User: The target is a bacterial helix-turn-helix domain-containing protein.

Target sequence: MNMKISQDMKRKFALVNALSKTEKPSLQDLHKATNIPESTIKRQLAALRDEFGMNILFVRESTGERGATGYYMLTDWGILDRSSFLNRYGKL

Starting nanobody, numbered sequentially along the chain: QLQLVESGGGLVQAGGSMRLSCAASGSISNYYIGWHRQAPGKQRELVAAIDNAKTYYDDSVKGRFTISRDNTKNTVYLQMNSLKVEDTAVYYCARIAPDPDQELYWGQGTQVTVSS

Predicted complex (target, then binder):
Amino acid sequence: MNMKISQDMKRKFALVNALSKTEKPSLQDLHKATNIPESTIKRQLAALRDEFGMNILFVRESTGERGATGYYMLTDWGILDRSSFLNRYGKL
Amino acid sequence: QLQLVESGGGLVQAGGSMRLSCAASGSISNYYIGWHRQAPGKQRELVAAIDNAKTYYDDSVKGRFTISRDNTKNTVYLQMNSLKVEDTAVYYCARIAPDPDQELYWGQGTQVTVSS
Repeated sequence: MNMKISQDMKRKFALVNALSKTEKPSLQDLHKATNIPESTIKRQLAALRDEFGMNILFVRESTGERGATGYYMLTDWGILDRSSFLNRYGKL
Repeated sequence: QLQLVESGGGLVQAGGSMRLSCAASGSISNYYIGWHRQAPGKQRELVAAIDNAKTYYDDSVKGRFTISRDNTKNTVYLQMNSLKVEDTAVYYCARIAPDPDQELYWGQGTQVTVSS
């Protein structure tokens, strides 16, 4: 695919890829998969929720005090079609 | 500061039904609320979640469990049908945060025991 998209959109799509391809990704796992700083990841996930209607949950594990223990789940793709997205952008 | 209190658990035979309630200390209108469960020796897992319009179900309960909410009573319900022994766990009701920075409070939970 030779589609030109902004750097901001590349970051968003990289996060969508990581969410769809990584089993139970922590915030750190998303950082490792995308090379996006963790604070930026949180803002971009908020934007995916707000702008694309995506349902992205953060699930605490059994030891879940405050802090980073847990993982993200993409449970609704909002306005994006999963198969079309992965076919077109799944290698970002 | 939203407090959530679980109730409705107990002992039930496999194949039976049970309804759990999650009563909130205040408005739940703008929150994702989830039912989680923790079986002995296992990690807590999200079973079902609901906001105003969207629901989520774990594959292990889809078709058997139904989550619902009553905003006027600030209460979330989990209707559990066709219960199996593997559904035995302490069930917890908690808000689902958008990221790890937000504080969550876990209640005592309510025990569900499914006998064969």

All structures and effects on binding are computed estimates, untested by experiment.

Does the binder mutant P98->I/D99->W/P100->W count as stronger, weaker or unchanged?

Expert: Weaker, by prediction, so the start remains the reference. The original CDR3 residues touch target K42, F58 and A68 and make backbone hydrogen bonds to R49 and R60. The mutant cannot be placed reliably, leaving the cause unclear.

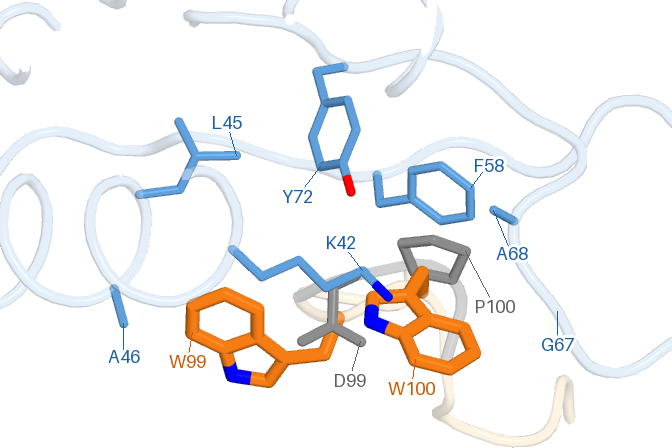
P100->W and D99->W near target K42 and F58, with old side chains gray, new ones orange and target residues blue. Each close-up shows one of several predicted models, with close polar atoms joined by dashes; only those that persist from model to model count as bonds in the text.

User: Is K54->L/D99->M/P100->M at least as good as the reference?

Expert: No, it is predicted to fall short. In CDR2, K54 forms a salt bridge with target D76 and hydrogen-bonds to the G53 backbone. Leucine's side chain can do neither, but with three substitutions and no dependable pose, blame is uncertain.

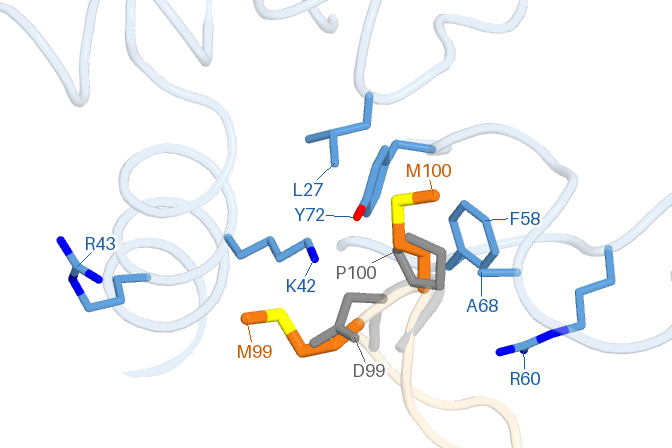
P100->M and D99->M near target K42, F58 and R60.

User: Does P100->E leave affinity intact?

Expert: Yes, predicted affinity holds, and the reference stays. Glutamate preserves the packing against target F58 and the backbone bond to R60. It gains a salt bridge with target K42 while binder D99 loses its contact there, possibly an even trade.

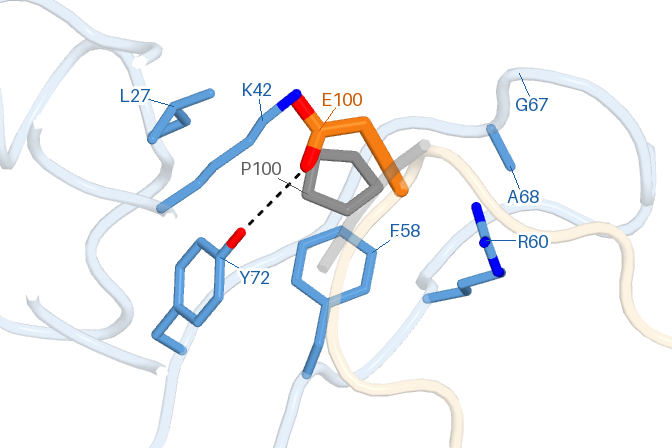
P100->E beside target K42, F58 and R60.

User: Is D51->G/P98->L/L104->N better, worse or the same?

Expert: Better in the predictions, and it becomes the reference. L98 keeps the backbone bond to target R49 and adds packing against it. Position 104 still touches target R60, and 51 has no stable contact either way. Binder A97 gains packing and a backbone bond with target F58, and P100 reaches target L27. Removing a proline may let the loop settle, though this mutant cannot apportion credit.

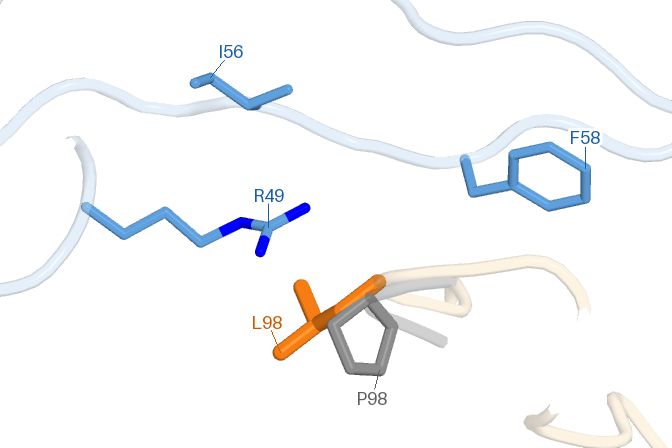
P98->L beside target R49, I56 and F58.

User: Is Y32->R a favourable change?

Expert: Yes, it is predicted to be favourable and is carried forward. The CDR1 tyrosine lies against target N55 and L57 and hydrogen-bonds to N55, whereas arginine only grazes L57. Binder N104 gains a hydrogen bond to target R60, but the local contacts do not explain the improvement.

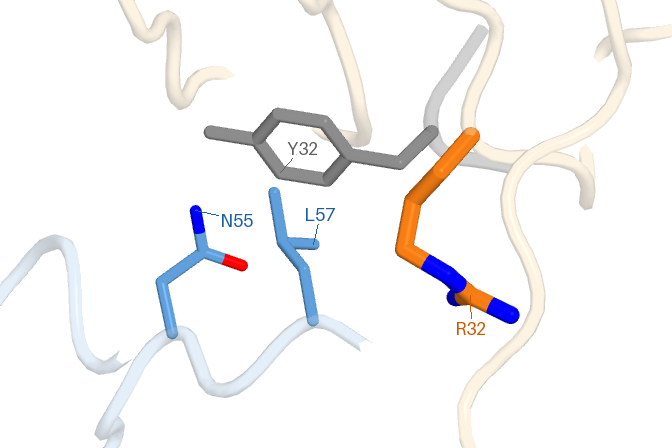
Y32->R beside target N55 and L57.

User: Where does I96->N belong: stronger, weaker or no change?

Expert: Weaker, as modelled. Isoleucine rests against target L57, while asparagine finds no lasting partner. Binder A97 also loses target F58, and N104 its bond to target R60. This suggests that a hydrophobic contact at 96 holds the start of CDR3 against the target strand.

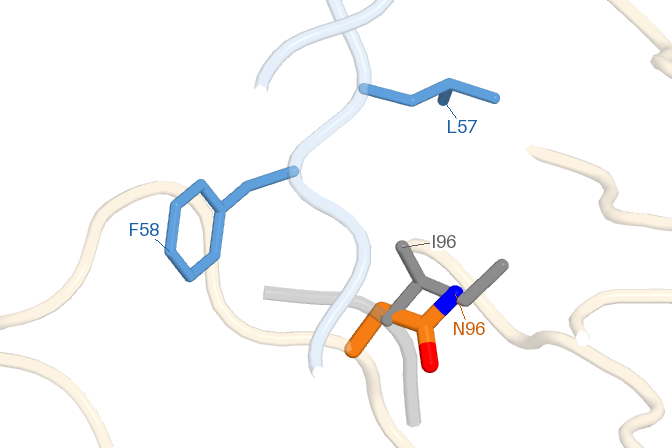
I96->N beside target L57 and F58.

User: Does E103->N meet the bar set by the reference?

Expert: Yes, it is predicted to surpass the reference and replaces it. Glutamate only brushes target R60 and R66, whereas asparagine packs against E65 and hydrogen-bonds to the R66 backbone. Binder Y105 and W106 add backbone bonds to target E65, and W106 bonds to target G64. Removing a negative charge near E65 plausibly lets the loops approach.

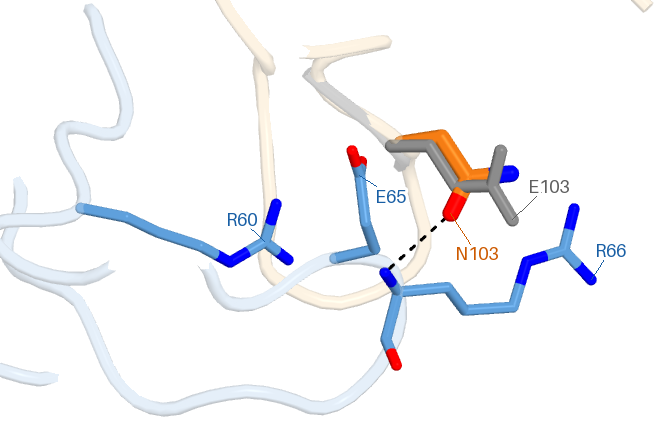
E103->N beside target R60, E65 and R66.

User: Is affinity preserved with Q102->G/N103->E/N104->T?

Expert: No, predicted affinity drops sharply. G102 and T104 keep their bonds to target R60, and E103 forms a salt bridge with target R66. However, positions 103 and 104 lose target E65, and framework residues Q43 and R44 lose the contacts they make with target E61 in the reference. The new charge pair apparently cannot compensate.

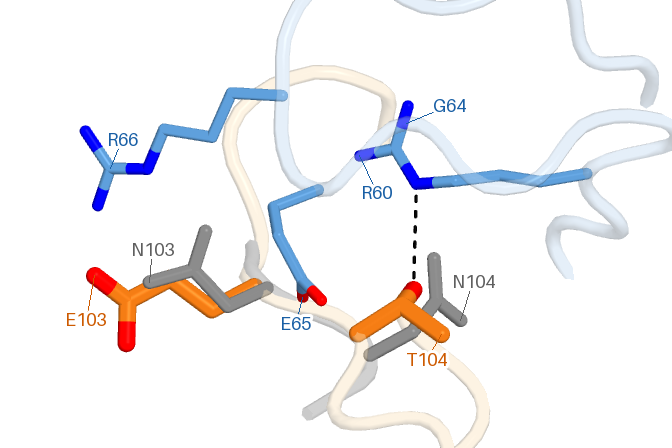
N104->T and N103->E near target R60, E65 and R66.

User: How does K54->L/N103->Y/N104->A compare with the reference?

Expert: It is predicted to bind worse. L54 still touches target N55 but loses D76 and G53. Y103 gives up the hydrogen bond to target R66, A104 gives up the one to target R60, and the framework leaves target E61. New contacts elsewhere seem insufficient to offset these losses, whose separate costs are unknown.

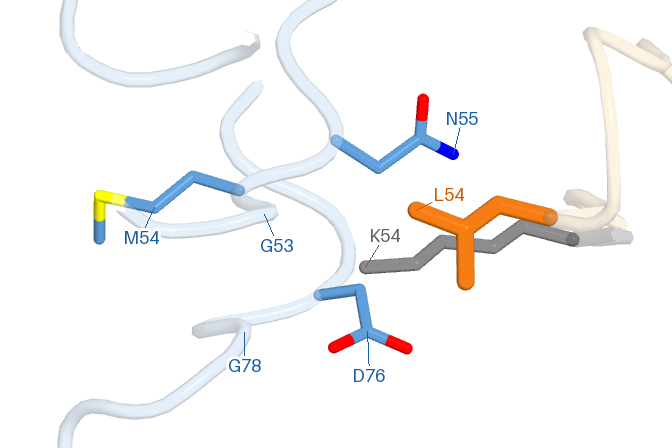
K54->L beside target G53, N55 and D76.

User: Does Y105->D favour binding?

Expert: No, it is computed to be strongly unfavourable. The backbone bond from this CDR3 position to target E65 disappears, along with framework contacts to target E61. Binder R32 also loses a hydrogen bond to target N55 present in the current reference. Repulsion between aspartate and E65 may contribute.

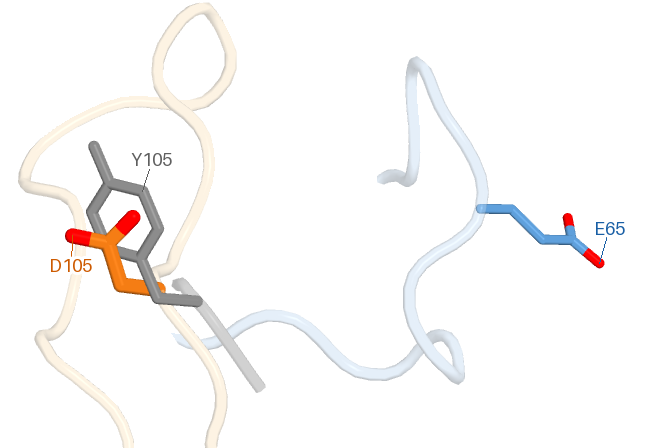
Y105->D beside target E65.

User: Is N104->L a stronger binder, a weaker one or no different?

Expert: Much weaker, by prediction. Asparagine hydrogen-bonds to target R60 and, through its backbone, to E65. Leucine merely leans on R60, and the framework contacts with target E61 go too. This reversal isolates position 104, suggesting that its polar contacts help seat the target loop.

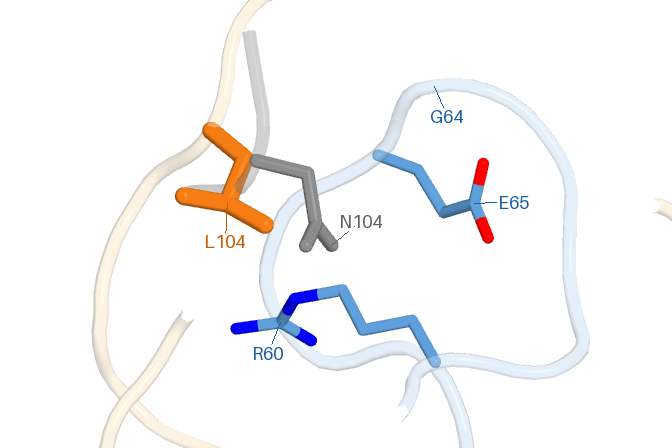
N104->L beside target R60, G64 and E65.

User: Does Q102->G at least match the reference?

Expert: No, it is predicted to fall far short. The backbone bond to target R60 survives, so the direct contact does not explain it. Glycine may loosen CDR3, which would fit the more distant losses at target N55 and E61.

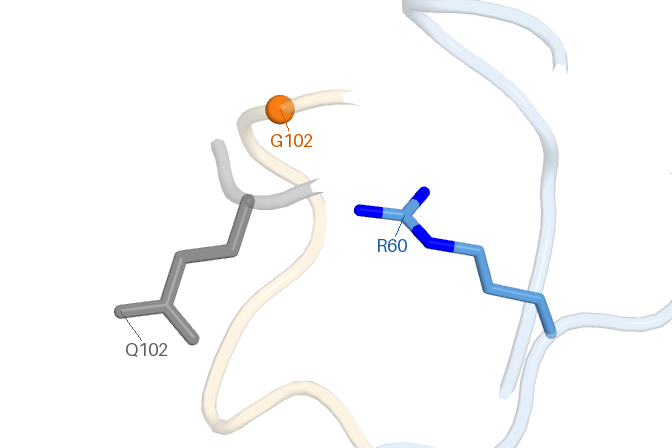
Q102->G beside target R60.

User: Does affinity hold with N103->Y alone?

Expert: No, modelled affinity drops. Tyrosine lies against target E65 and R66 but lacks asparagine's hydrogen bond to the R66 backbone. Glutamate lacks it too, so a short, neutral amide seems to suit this spot.

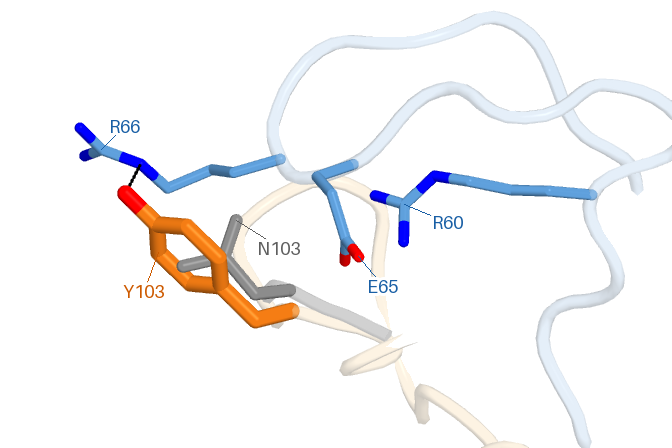
N103->Y beside target R60, E65 and R66.

User: Is P100->R better than the reference, worse or the same?

Expert: About the same in predicted binding, so proline stays. Arginine keeps the contact with target F58 and the backbone bonds to R60 and G67, exchanging packing against L27 for G67 and A68. With both charges tolerated, the backbone probably matters more here than the side chain.

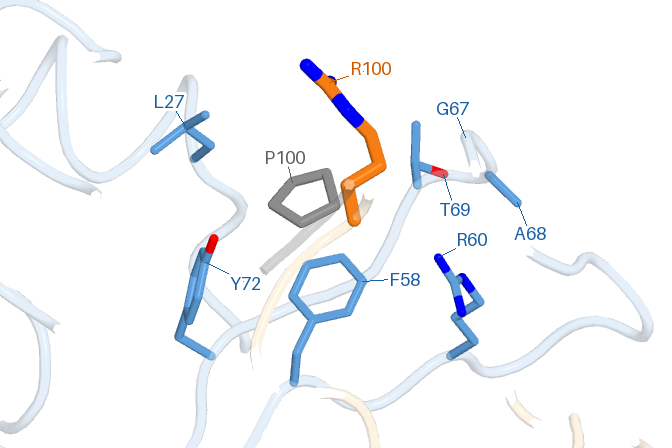
P100->R beside target F58, R60, G67 and A68.

User: Would Y56->I/L98->E/N104->L be favourable?

Expert: No, the prediction is strongly unfavourable. In the reference, Y56 of CDR2 lies against target M73 and T75, and L98 against target R49. No trustworthy pose shows what replaces those contacts. N104->L is very costly alone and could account for the result.

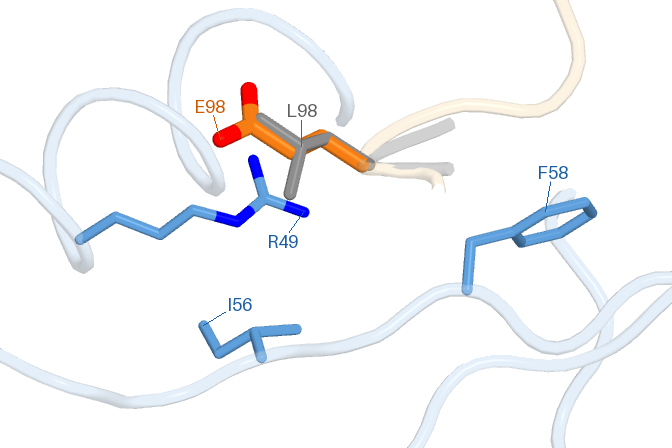
L98->E beside target R49, I56 and F58.

User: How would you class Y56->I/L98->T/N104->V: stronger, weaker or unchanged?

Expert: Far weaker, as computed. I56 keeps target T75 but loses M73, T98 retains both contacts with target R49, and V104 loses the hydrogen bonds to target R60 and E65. Binder K54 and N103 also shed contacts. Positions 56 and 104 look the likelier causes, though neither is isolated.

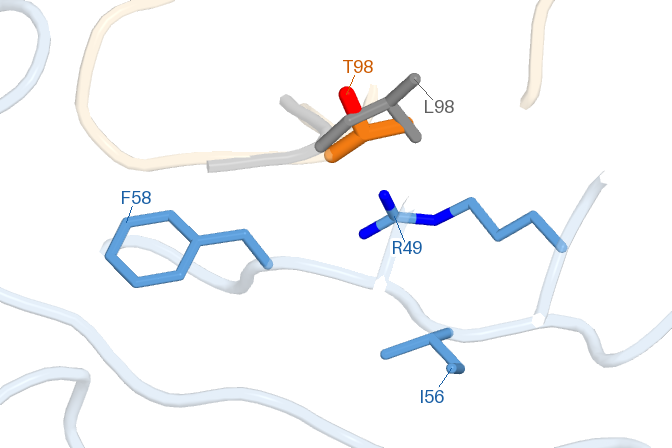
L98->T beside target R49, I56 and F58.

User: Does R32->K/K54->R/D99->F reach the reference's level?

Expert: No, it is expected to fall well below it. The reference residues contact target N55, G53, D76 and K42. Two substitutions conserve charge, while the third puts a ring in place of an acid near K42. The mutant's placement is too uncertain to explain the loss.

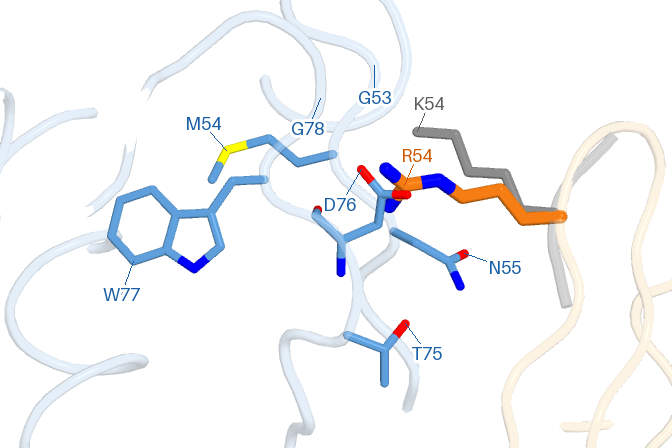
K54->R near target G53, N55 and D76, with the mutant laid onto the reference pose.

User: Does D99->Y keep affinity intact?

Expert: No, predicted affinity falls steeply. Tyrosine still touches target K42 and adds a hydrogen bond to R49, but binder D101 loses its salt bridge with K42, and R32 its bond to target N55. The larger side chain may disturb that neighbouring charge pair.

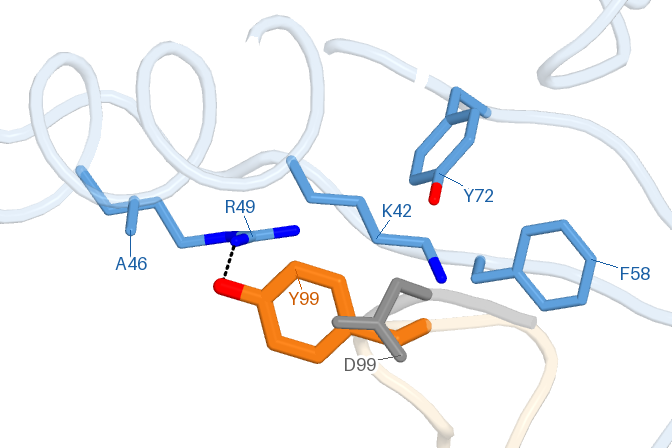
D99->Y beside target K42, R49 and F58.

User: Is L98->E alone better, worse or the same?

Expert: The predictions put it about level, so leucine stays. Glutamate keeps both the backbone bond to target R49 and the packing against it, without forming a salt bridge. This points to the other substitutions as the trouble in Y56->I/L98->E/N104->L.

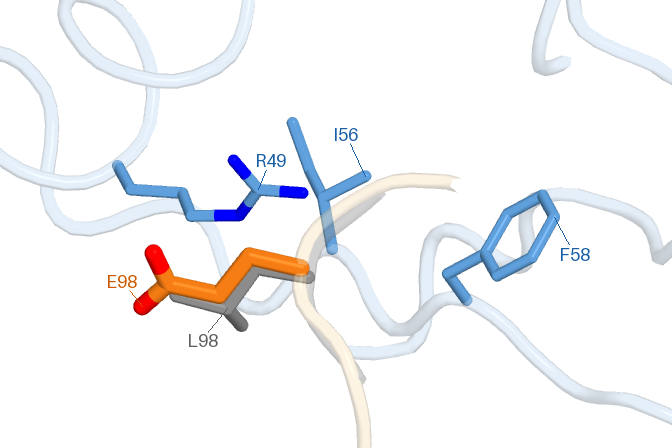
L98->E beside target R49, I56 and F58.

User: Which design ranks highest, and what does this target want?

Expert: The best carries Y32->R/D51->G/P98->L/E103->N/L104->N. It has a confidently modelled interface and is predicted to bind far better than the start.

Its sequence: QLQLVESGGGLVQAGGSMRLSCAASGSISNYRIGWHRQAPGKQRELVAAIGNAKTYYDDSVKGRFTISRDNTKNTVYLQMNSLKVEDTAVYYCARIALDPDQNNYWGQGTQVTVSS

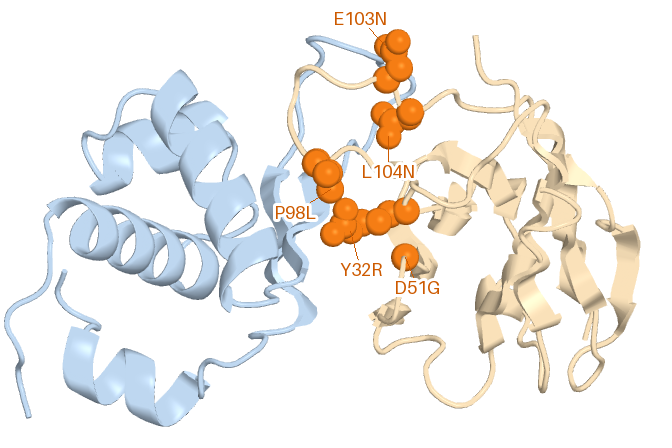
The whole complex, with the target pale blue, the binder pale orange and side chains that differ from the start as orange spheres.

The predictions favour a CDR3 that lays its backbone along target F58, R60 and the loop through G67. They prefer hydrophobic I96 against target L57, small acidic D99 and D101 beside target K42, and asparagines at 103 and 104 for hydrogen bonds to the target loop. Binder position 98 accepts leucine or glutamate, and 100 accepts proline, glutamate or arginine.

Outside CDR3, arginine is preferred to tyrosine at 32. The favoured design also pairs K54 with target D76, rests Y56 on target M73 and T75, and sets Q43 and R44 against target E61, though no single substitution tests these.

The predictions argue against asparagine at 96, tyrosine at 99, glycine at 102, glutamate or tyrosine at 103, leucine at 104 and aspartate at 105. Even a residue that bonds only through its backbone may need its side chain to keep the loop in place.